The target is the ArnR1-like winged helix-turn-helix domain-containing protein from a Candidatus Bathyarchaeota archaeon.

Target sequence: MKRRRVDLNFAKIVLAELERYGPLGRTQLEKRALIKDGSRATRARFDGILQFLKEHGYVEKASAERRAPYRITGKGRRFLEAL

Starting nanobody, numbered sequentially along its chain: QVQLVESGGGLVQAGGSLKVSCAASGRTFSILDMAWFRQAPGKEREFVSGINNDGSTKYADSVKGRFTISRDNTKNTVSLQMDSLKPEDTAVYYCAATNPWFDLSDDPSDFDYWGQGTQVTVSS

Folding the sequences together gives this model.
Amino acid sequence: MKRRRVDLNFAKIVLAELERYGPLGRTQLEKRALIKDGSRATRARFDGILQFLKEHGYVEKASAERRAPYRITGKGRRFLEAL
Amino acid sequence: QVQLVESGGGLVQAGGSLKVSCAASGRTFSILDMAWFRQAPGKEREFVSGINNDGSTKYADSVKGRFTISRDNTKNTVSLQMDSLKPEDTAVYYCAATNPWFDLSDDPSDFDYWGQGTQVTVSS
């Protein structure tokens, strides 16, 4: 199976949308990020990037509810600044 | 641009311990995945241990339980504590770094930045 690099340019787009317009539901976040990326990214790439951001604590659900919107964390803002 | 400098290598008796450290330059250290590789004379460079930007670790089977990788993002360092050293651990140890992969990589071709290496010699 081919190993994949994290698309840091797309990760930056996702985080920037949350910083500016968050919290955002998954569907709105995906739509905004794909439009901003010029539709070069796919839904599969968005799923992977969101998972990466969540696992590393850069993005979190805004509440404990199952369908809570996502927000950028303080750790996420520092990561975004490094990009 | 990341610059990596290893230190702490030397000569140690079998069964002994040694800590090697890697100092990284640049403000992007916190986003990098870091790893140690080693190369003995006449052998290919092999993965020893890695640590992603969020602290998750990976170890080669040959060092698991004996070596511990750690990172300090405030000091921009990654360290490898090597315990219960064996003569077969003798090698040049290289610090390496890369922008993140979805899974922590153990393949040297995936790493963009390399140090010059530090020699570890384990005598019997």
């Amino acid at each position: 199976m081919k190993r994949r690099r994290v698309d840091l340019n797309f990760a930056k787009i996702v985080l920037a949308e949350l910083e500016r317009y968050g919290p955002l539901g998954r569907t709105q976040l995906e739509k905004r990020a794909l439009i901003k990326d010029g539709s070069r990214a796919t839904r599969a790439r968005f799923d992977g990037i969101l998972q990466f951001l969540k696992e590393h604590g850069y993005v979190e659900k805004a509440s404990a509810e199952r369908r809570a919107p996502y927000r950028i964390t303080g750790k996420g803002r520092r990561f975004l600044e490094a990009l | 641009q990341v610059q990596l400098v290893e230190s702490g290598g030397g000569l140690v008796q079998a069964g002994g311990s040694l800590k090697v450290s890697c100092a990284a330059s640049g403000r992007t250290f916190s986003i990098l995945d870091m790893a140690w590789f080693r190369q003995a004379p006449g052998k290919e460079r092999e993965f020893v241990s890695g640590i992603n930007n969020d602290g998750s670790t990976k170890y080669a089977d040959s060092v698991k339980g004996r070596f511990t990788i750690s990172r300090d993002n405030t000091k921009n360092t990654v360290s490898l504590q090597m315990d219960s050293l064996k003569p077969e651990d003798t090698a040049v140890y290289y610090c390496a770094a890369t922008n993140p992969w979805f899974d922590l990589s153990d393949d040297p071709s995936d790493f963009d930045y390399w140090g010059q290496g530090t020699q570890v010699t384990v005598s019997s």

All structures and effects on binding described here come from a structure prediction model, and none was measured in a laboratory.

The first step puts phenylalanine in place of Trp101, a residue in the binder's CDR3 that lies against the target's Arg3, Arg4 and Arg5. The change is predicted to improve binding, and the variant becomes the template, the best design so far, on which further changes are made. Phenylalanine touches the same three arginines, so a single ring appears sufficient. Nearby, the binder's Asn99 gains a backbone hydrogen bond to Arg5, the salt bridge to Arg3 passes from the binder's Asp110 to Asp106, and Pro100 loses contact with the target's Phe52. The smaller ring may let the loop settle differently.

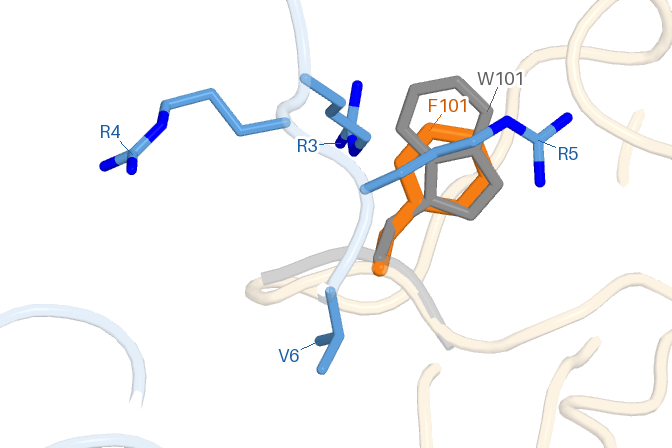
Phenylalanine (orange, the new side chain) in place of Trp101 (gray, the old), with the target's Arg3, Arg4, Arg5 and Val6 in blue. These views use one predicted model apiece and draw its polar contacts as dashes; the discussion ignores those that don't recur across predictions.

In CDR2, lysine goes in place of Asp54, which rests against the target's His56 and, in the starting design, also pairs with its Lys75. This charge reversal is expected to enhance affinity and is carried forward. Lys54 keeps the His56 contact and forms a salt bridge with the target's Glu55, suggesting that a positive charge suits this acidic neighbor better than a negative one.

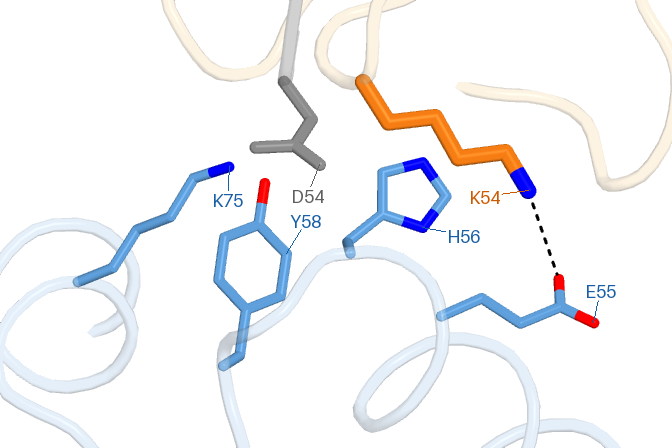
Lysine in place of Asp54, with the target's Glu55, His56, Tyr58 and Lys75.

The next change is leucine in place of Asp112, the CDR3 residue that forms a salt bridge with the target's Arg5. It is predicted to be strongly deleterious, and the template stands. The variant cannot be placed reliably on the target, so its contacts are unknown. Leucine is branched like aspartate but uncharged, which points to the ion pair as an important anchor.

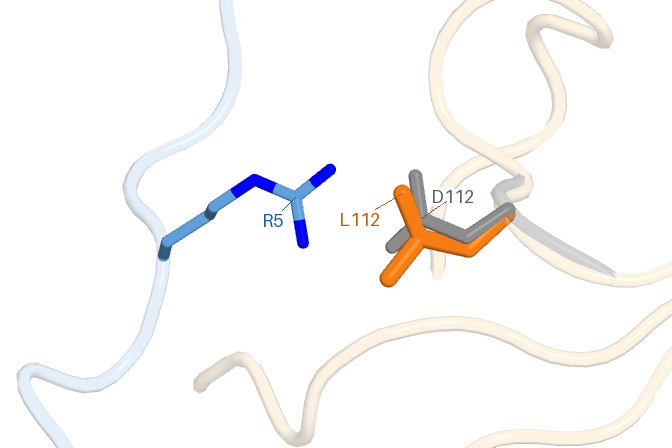
Leucine in place of Asp112, laid onto the template's pose beside the target's Arg5.

Alanine is then tried in place of Phe102. This CDR3 residue makes a backbone-to-backbone hydrogen bond with the target's Arg4 and nestles among Arg4, Arg5, Val6, Gly48 and Phe52. Affinity is expected to fall sharply, and phenylalanine stays. No dependable arrangement of the complex emerges, probably because a methyl group cannot fill the space between the target's N-terminal segment and the helix bearing Gly48 and Phe52.

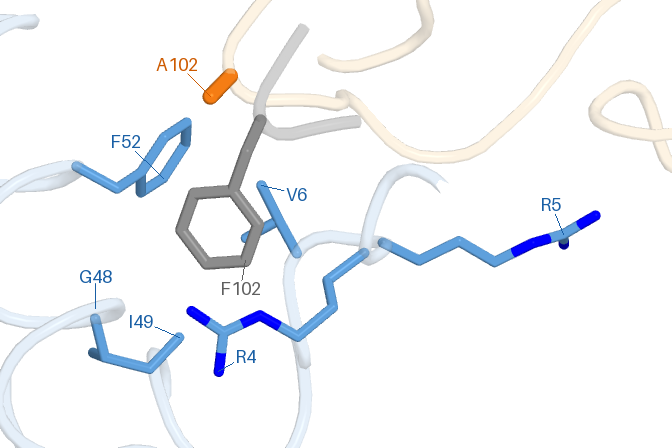
Alanine in place of Phe102, with the target's Arg4, Arg5, Val6, Gly48, Ile49 and Phe52.

In CDR1, phenylalanine goes in place of Ile31, which touches the target's Phe79. The change is predicted to be neutral, so the template keeps isoleucine. The ring reaches Ala82 as well as Phe79 on the same target helix, but the added contact brings no evident advantage in this design.

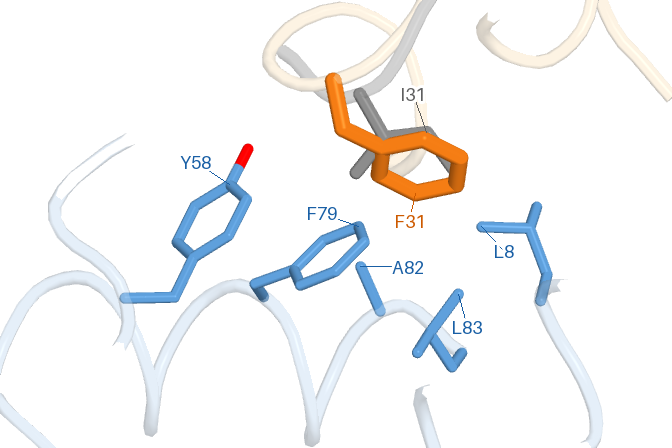
Phenylalanine in place of Ile31, with the target's Leu8, Tyr58, Phe79, Ala82 and Leu83.

The following step puts serine in place of Phe102, the binder residue spanning the target's Arg4 to Val6, Gly48 and Phe52. Serine is predicted to impair binding severely and is discarded. As with alanine, the binder's position becomes uncertain. A small polar side chain seems no more able than a small nonpolar one to replace the ring's broad packing surface.

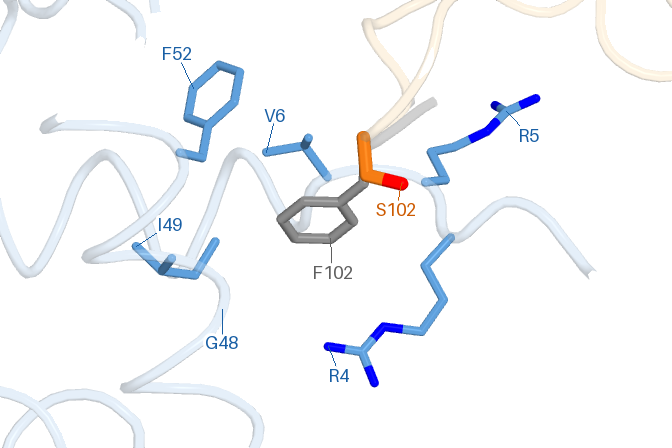
Serine in place of Phe102, with the target's Arg4 to Val6, Gly48, Ile49 and Phe52.

Tyrosine is next put in place of Asn99, a CDR3 residue in contact with the target's Leu8. The predicted effect is strongly deleterious, and asparagine is retained. There is no trustworthy model of this complex to explain why. One possibility is that the bulky ring does not fit beside Leu8 and displaces the neighboring residues of the loop.

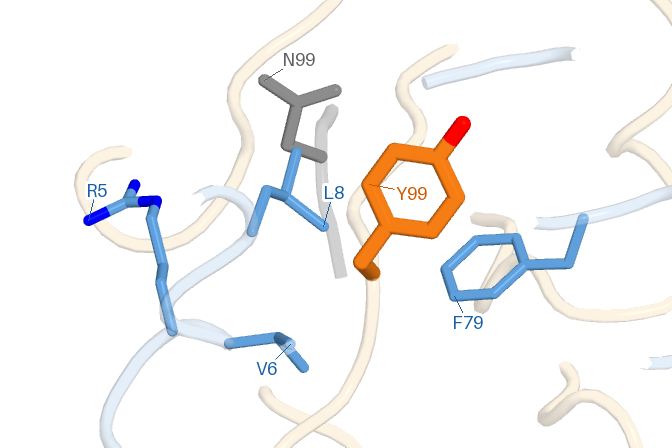
Tyrosine in place of Asn99, with the target's Arg5, Val6, Leu8 and Phe79.

Back in CDR1, leucine is tried in place of Ile31, which sits against the target's Phe79. This change is expected to reduce affinity and is not kept. Leucine touches the target's Phe79, Ala82 and Leu83, so lost contacts do not explain the result. Reaching more residues need not mean fitting them better.

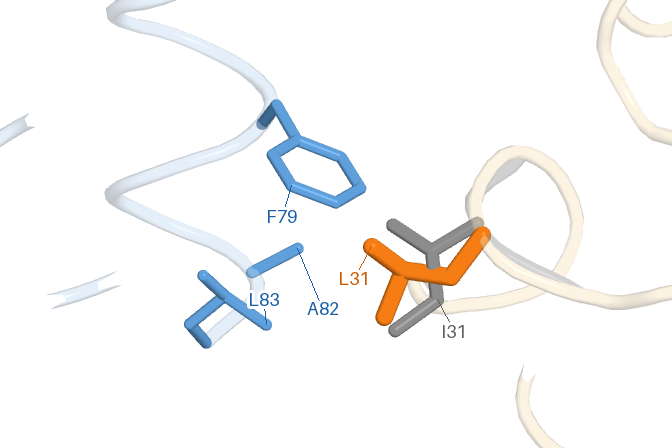
Leucine in place of Ile31, with the target's Phe79, Ala82 and Leu83.

The next step combines aspartate in place of Asn53 in CDR2 with glutamine in place of Asp110 in CDR3. Asn53 hydrogen-bonds to the target's His56 and Tyr58, whereas Asp110 only grazes its Arg5. Together the changes are predicted to be beneficial, and both enter the template.

Asp53 keeps the hydrogen bonds, packs against His56 and adds a salt bridge with the target's Lys75. Gln110 lies against the target's Lys2, hydrogen-bonds to the backbone of Arg3 and uses its own backbone to bond with Arg5. The binder's Ser105 also comes to rest on Arg3, while its Leu104 and Asp106 lose a backbone hydrogen bond and a salt bridge, respectively, to that arginine. The gain could come from the new ion pair, the rearranged N-terminal contacts or both, since neither change is tested alone.

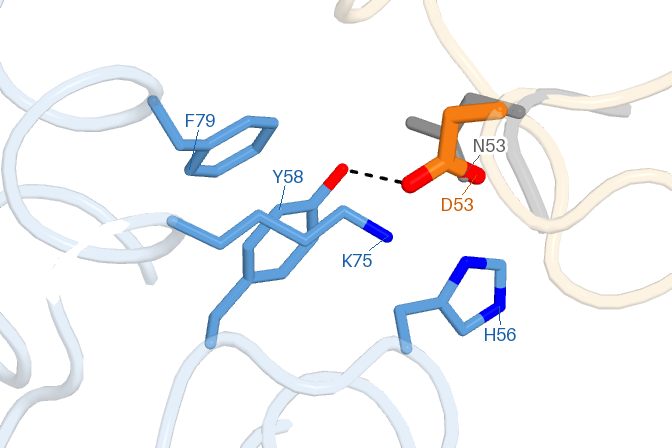
Aspartate in place of Asn53, with the target's His56, Tyr58, Lys75 and Phe79.

Tyrosine then goes in place of Leu104, a CDR3 residue that now only brushes the target's Arg3. Binding is predicted to be greatly impaired, so leucine remains. Tyrosine makes equally slight contact with Arg3, but the salt bridge between the binder's Asp53 and the target's Lys75 disappears. The local contacts do not account for so large an effect, which may instead arise through the shape of CDR3.

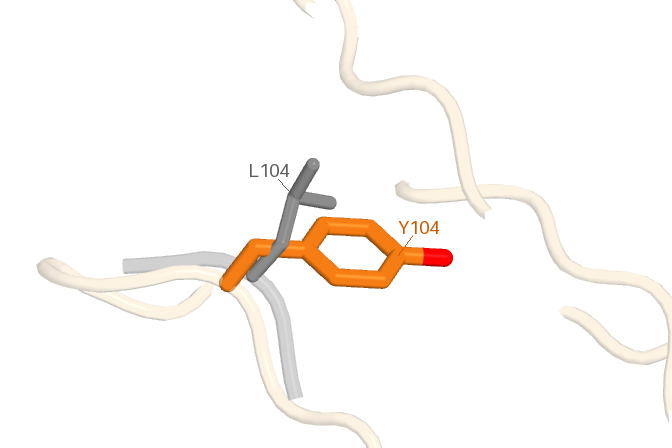
Tyrosine in place of Leu104, with no target residue near enough to be drawn.

In CDR2, leucine is put in place of Lys54, whose contact in the current template is the target's His56. The change is predicted to be deleterious and is dropped. Leucine lies against both Glu55 and His56 of the target but offers no charge. Lysine thus fares better than either aspartate or leucine, consistent with an attraction to Glu55 even when no direct salt bridge is modelled.

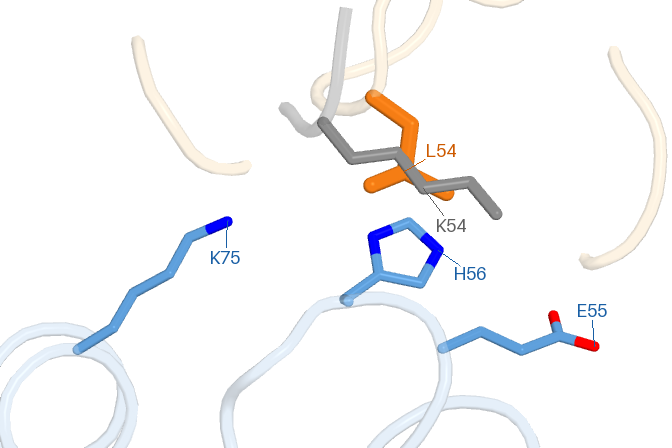
Leucine in place of Lys54, with the target's Glu55, His56 and Lys75.

Another step tries leucine in place of Phe102, whose partners on the target remain Arg4, Arg5, Val6, Gly48 and Phe52. A large reduction in affinity is expected, and the template is unchanged. Leucine preserves the backbone hydrogen bond with Arg4 but packs only against Val6. Taken with alanine and serine, this suggests that hydrophobicity alone is insufficient and that the site needs the reach and flat face of a ring.

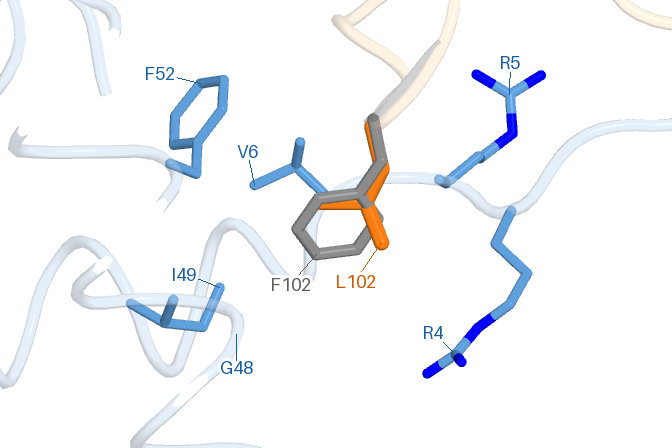
Leucine in place of Phe102, with the target's Arg4 to Val6, Gly48, Ile49 and Phe52.

Phenylalanine is tried again in place of Ile31, which in this template touches the target's Phe79 and Ala82. Here the change is predicted to improve binding, and it is adopted. The ring keeps both contacts and adds the target's Tyr58, forming a small aromatic cluster. Only Asp53 and Gln110 distinguish this background from the one in which the change is predicted to be neutral. Because Asp53 also bonds to Tyr58, it may help bring that residue and the ring together, although this is not tested separately.

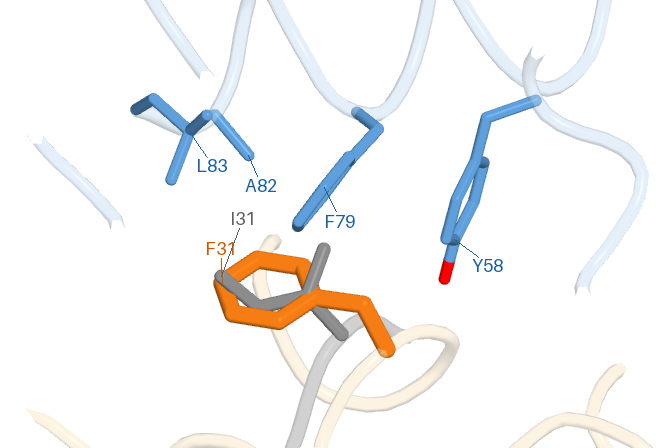
Phenylalanine in place of Ile31, with the target's Tyr58, Phe79, Ala82 and Leu83.

In CDR3, serine goes in place of Phe101, which lies along the target's Arg3, Arg4 and Arg5. The change is expected to reduce affinity greatly and is set aside. The prediction yields no reliable binding geometry. Both tryptophan and phenylalanine cover these arginines, and serine probably lacks the surface to do so.

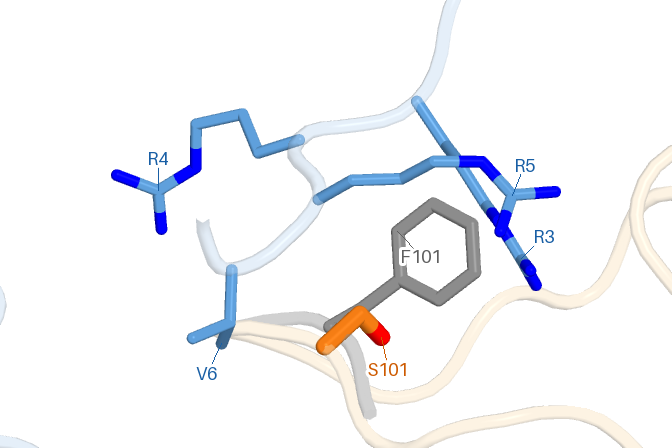
Serine in place of Phe101, with the target's Arg3, Arg4, Arg5 and Val6.

Leucine is then put in place of Phe31, the binder residue meeting the target's Tyr58, Phe79 and Ala82. This is predicted to impair binding, so the template keeps phenylalanine. Leucine holds on to Phe79 and Ala82 but loses Tyr58, supporting the idea that the ring earns its advantage through that contact.

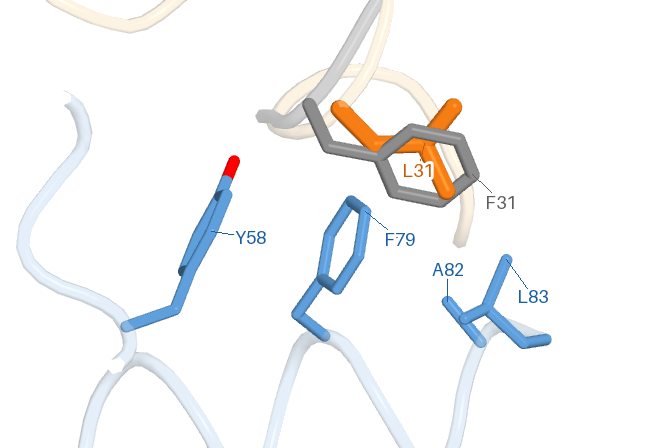
Leucine in place of Phe31, with the target's Tyr58, Phe79, Ala82 and Leu83.

A paired step puts glutamine in place of the binder's Lys58 and tyrosine in place of its Gln110. Lys58, in CDR2, sits near the like-charged Arg3 of the target, while Gln110 touches the target's Lys2 and hydrogen-bonds with Arg3 and Arg5. The pair is predicted to be strongly deleterious, and neither change is kept. Gln58 makes no consistent contact, Tyr110 merely skims Arg5, and the binder's Ser109 loses its hydrogen bond to Lys2. The loss of this polar network plausibly outweighs any relief of charge repulsion, but the two effects cannot be separated.

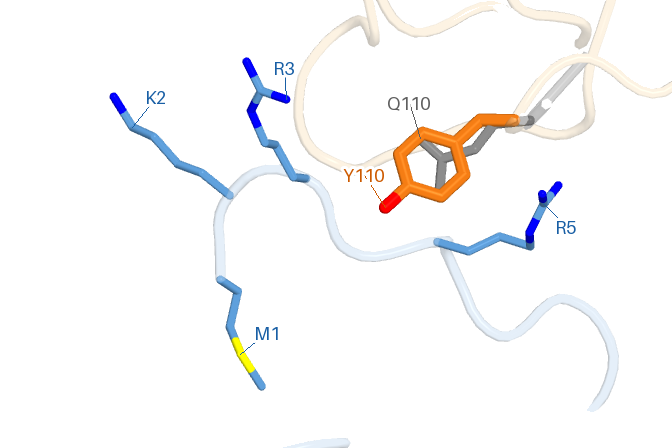
Tyrosine in place of Gln110, with the target's Met1, Lys2, Arg3 and Arg5.

Methionine is tried in place of Pro100, a CDR3 residue that shares a backbone hydrogen bond with the target's Val6 and rests against its Leu8 and Phe52. The change is predicted to impair binding severely, and proline stays. The variant has no well-defined position on the target. Proline's rigidity may hold the loop in shape for backbone pairing, which flexible methionine would do less well.

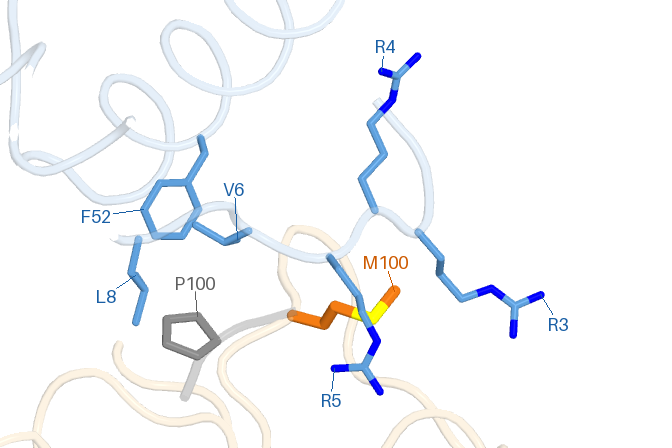
Methionine in place of Pro100, with the target's Arg3 to Val6, Leu8 and Phe52.

The best design overall carries phenylalanine in place of Ile31, aspartate in place of Asn53, lysine in place of Asp54, phenylalanine in place of Trp101 and glutamine in place of Asp110. Together these changes are predicted to improve binding greatly over the starting nanobody, and the interface is modelled with confidence.

Final sequence: QVQLVESGGGLVQAGGSLKVSCAASGRTFSFLDMAWFRQAPGKEREFVSGINDKGSTKYADSVKGRFTISRDNTKNTVSLQMDSLKPEDTAVYYCAATNPFFDLSDDPSQFDYWGQGTQVTVSS

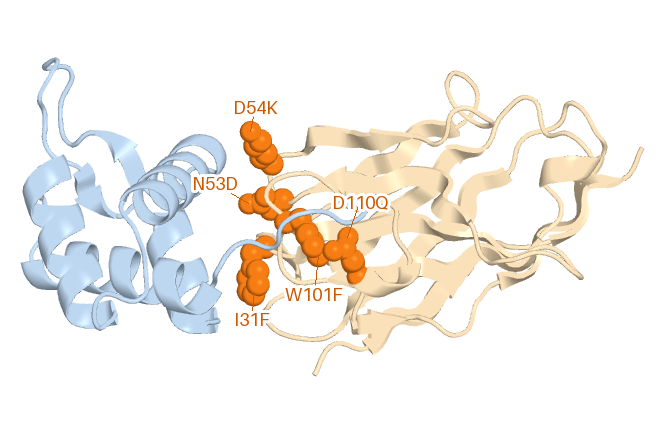
The whole final complex, with the target in pale blue, the binder in pale orange and the side chains that differ from the start as orange spheres.

Above all, the predictions favor a CDR3 that runs along the target's basic N-terminal segment and pairs with the backbone of Arg4 and Val6. On the binder, this calls for a compact asparagine at 99, a rigid proline at 100, an aromatic ring at 101, where phenylalanine is preferred to tryptophan, and a phenylalanine at 102 that reaches the target's Gly48 and Phe52. Around this core they favor polar partners for the target's basic residues, particularly an acid at 112 for Arg5.

At the second patch, the predictions favor a binder lysine at 54 near the target's Glu55 and an aspartate at 53 facing its His56, Tyr58 and Lys75, the latter change supported only in combination with glutamine at 110. With that pair present, phenylalanine at 31 is preferred against the target's Tyr58, Phe79 and Ala82. They disfavor small side chains at binder positions 101 and 102, leucine at 31, 54, 102 or 112, methionine at 100, tyrosine at 99 or 104, and tyrosine at 110 combined with glutamine at 58.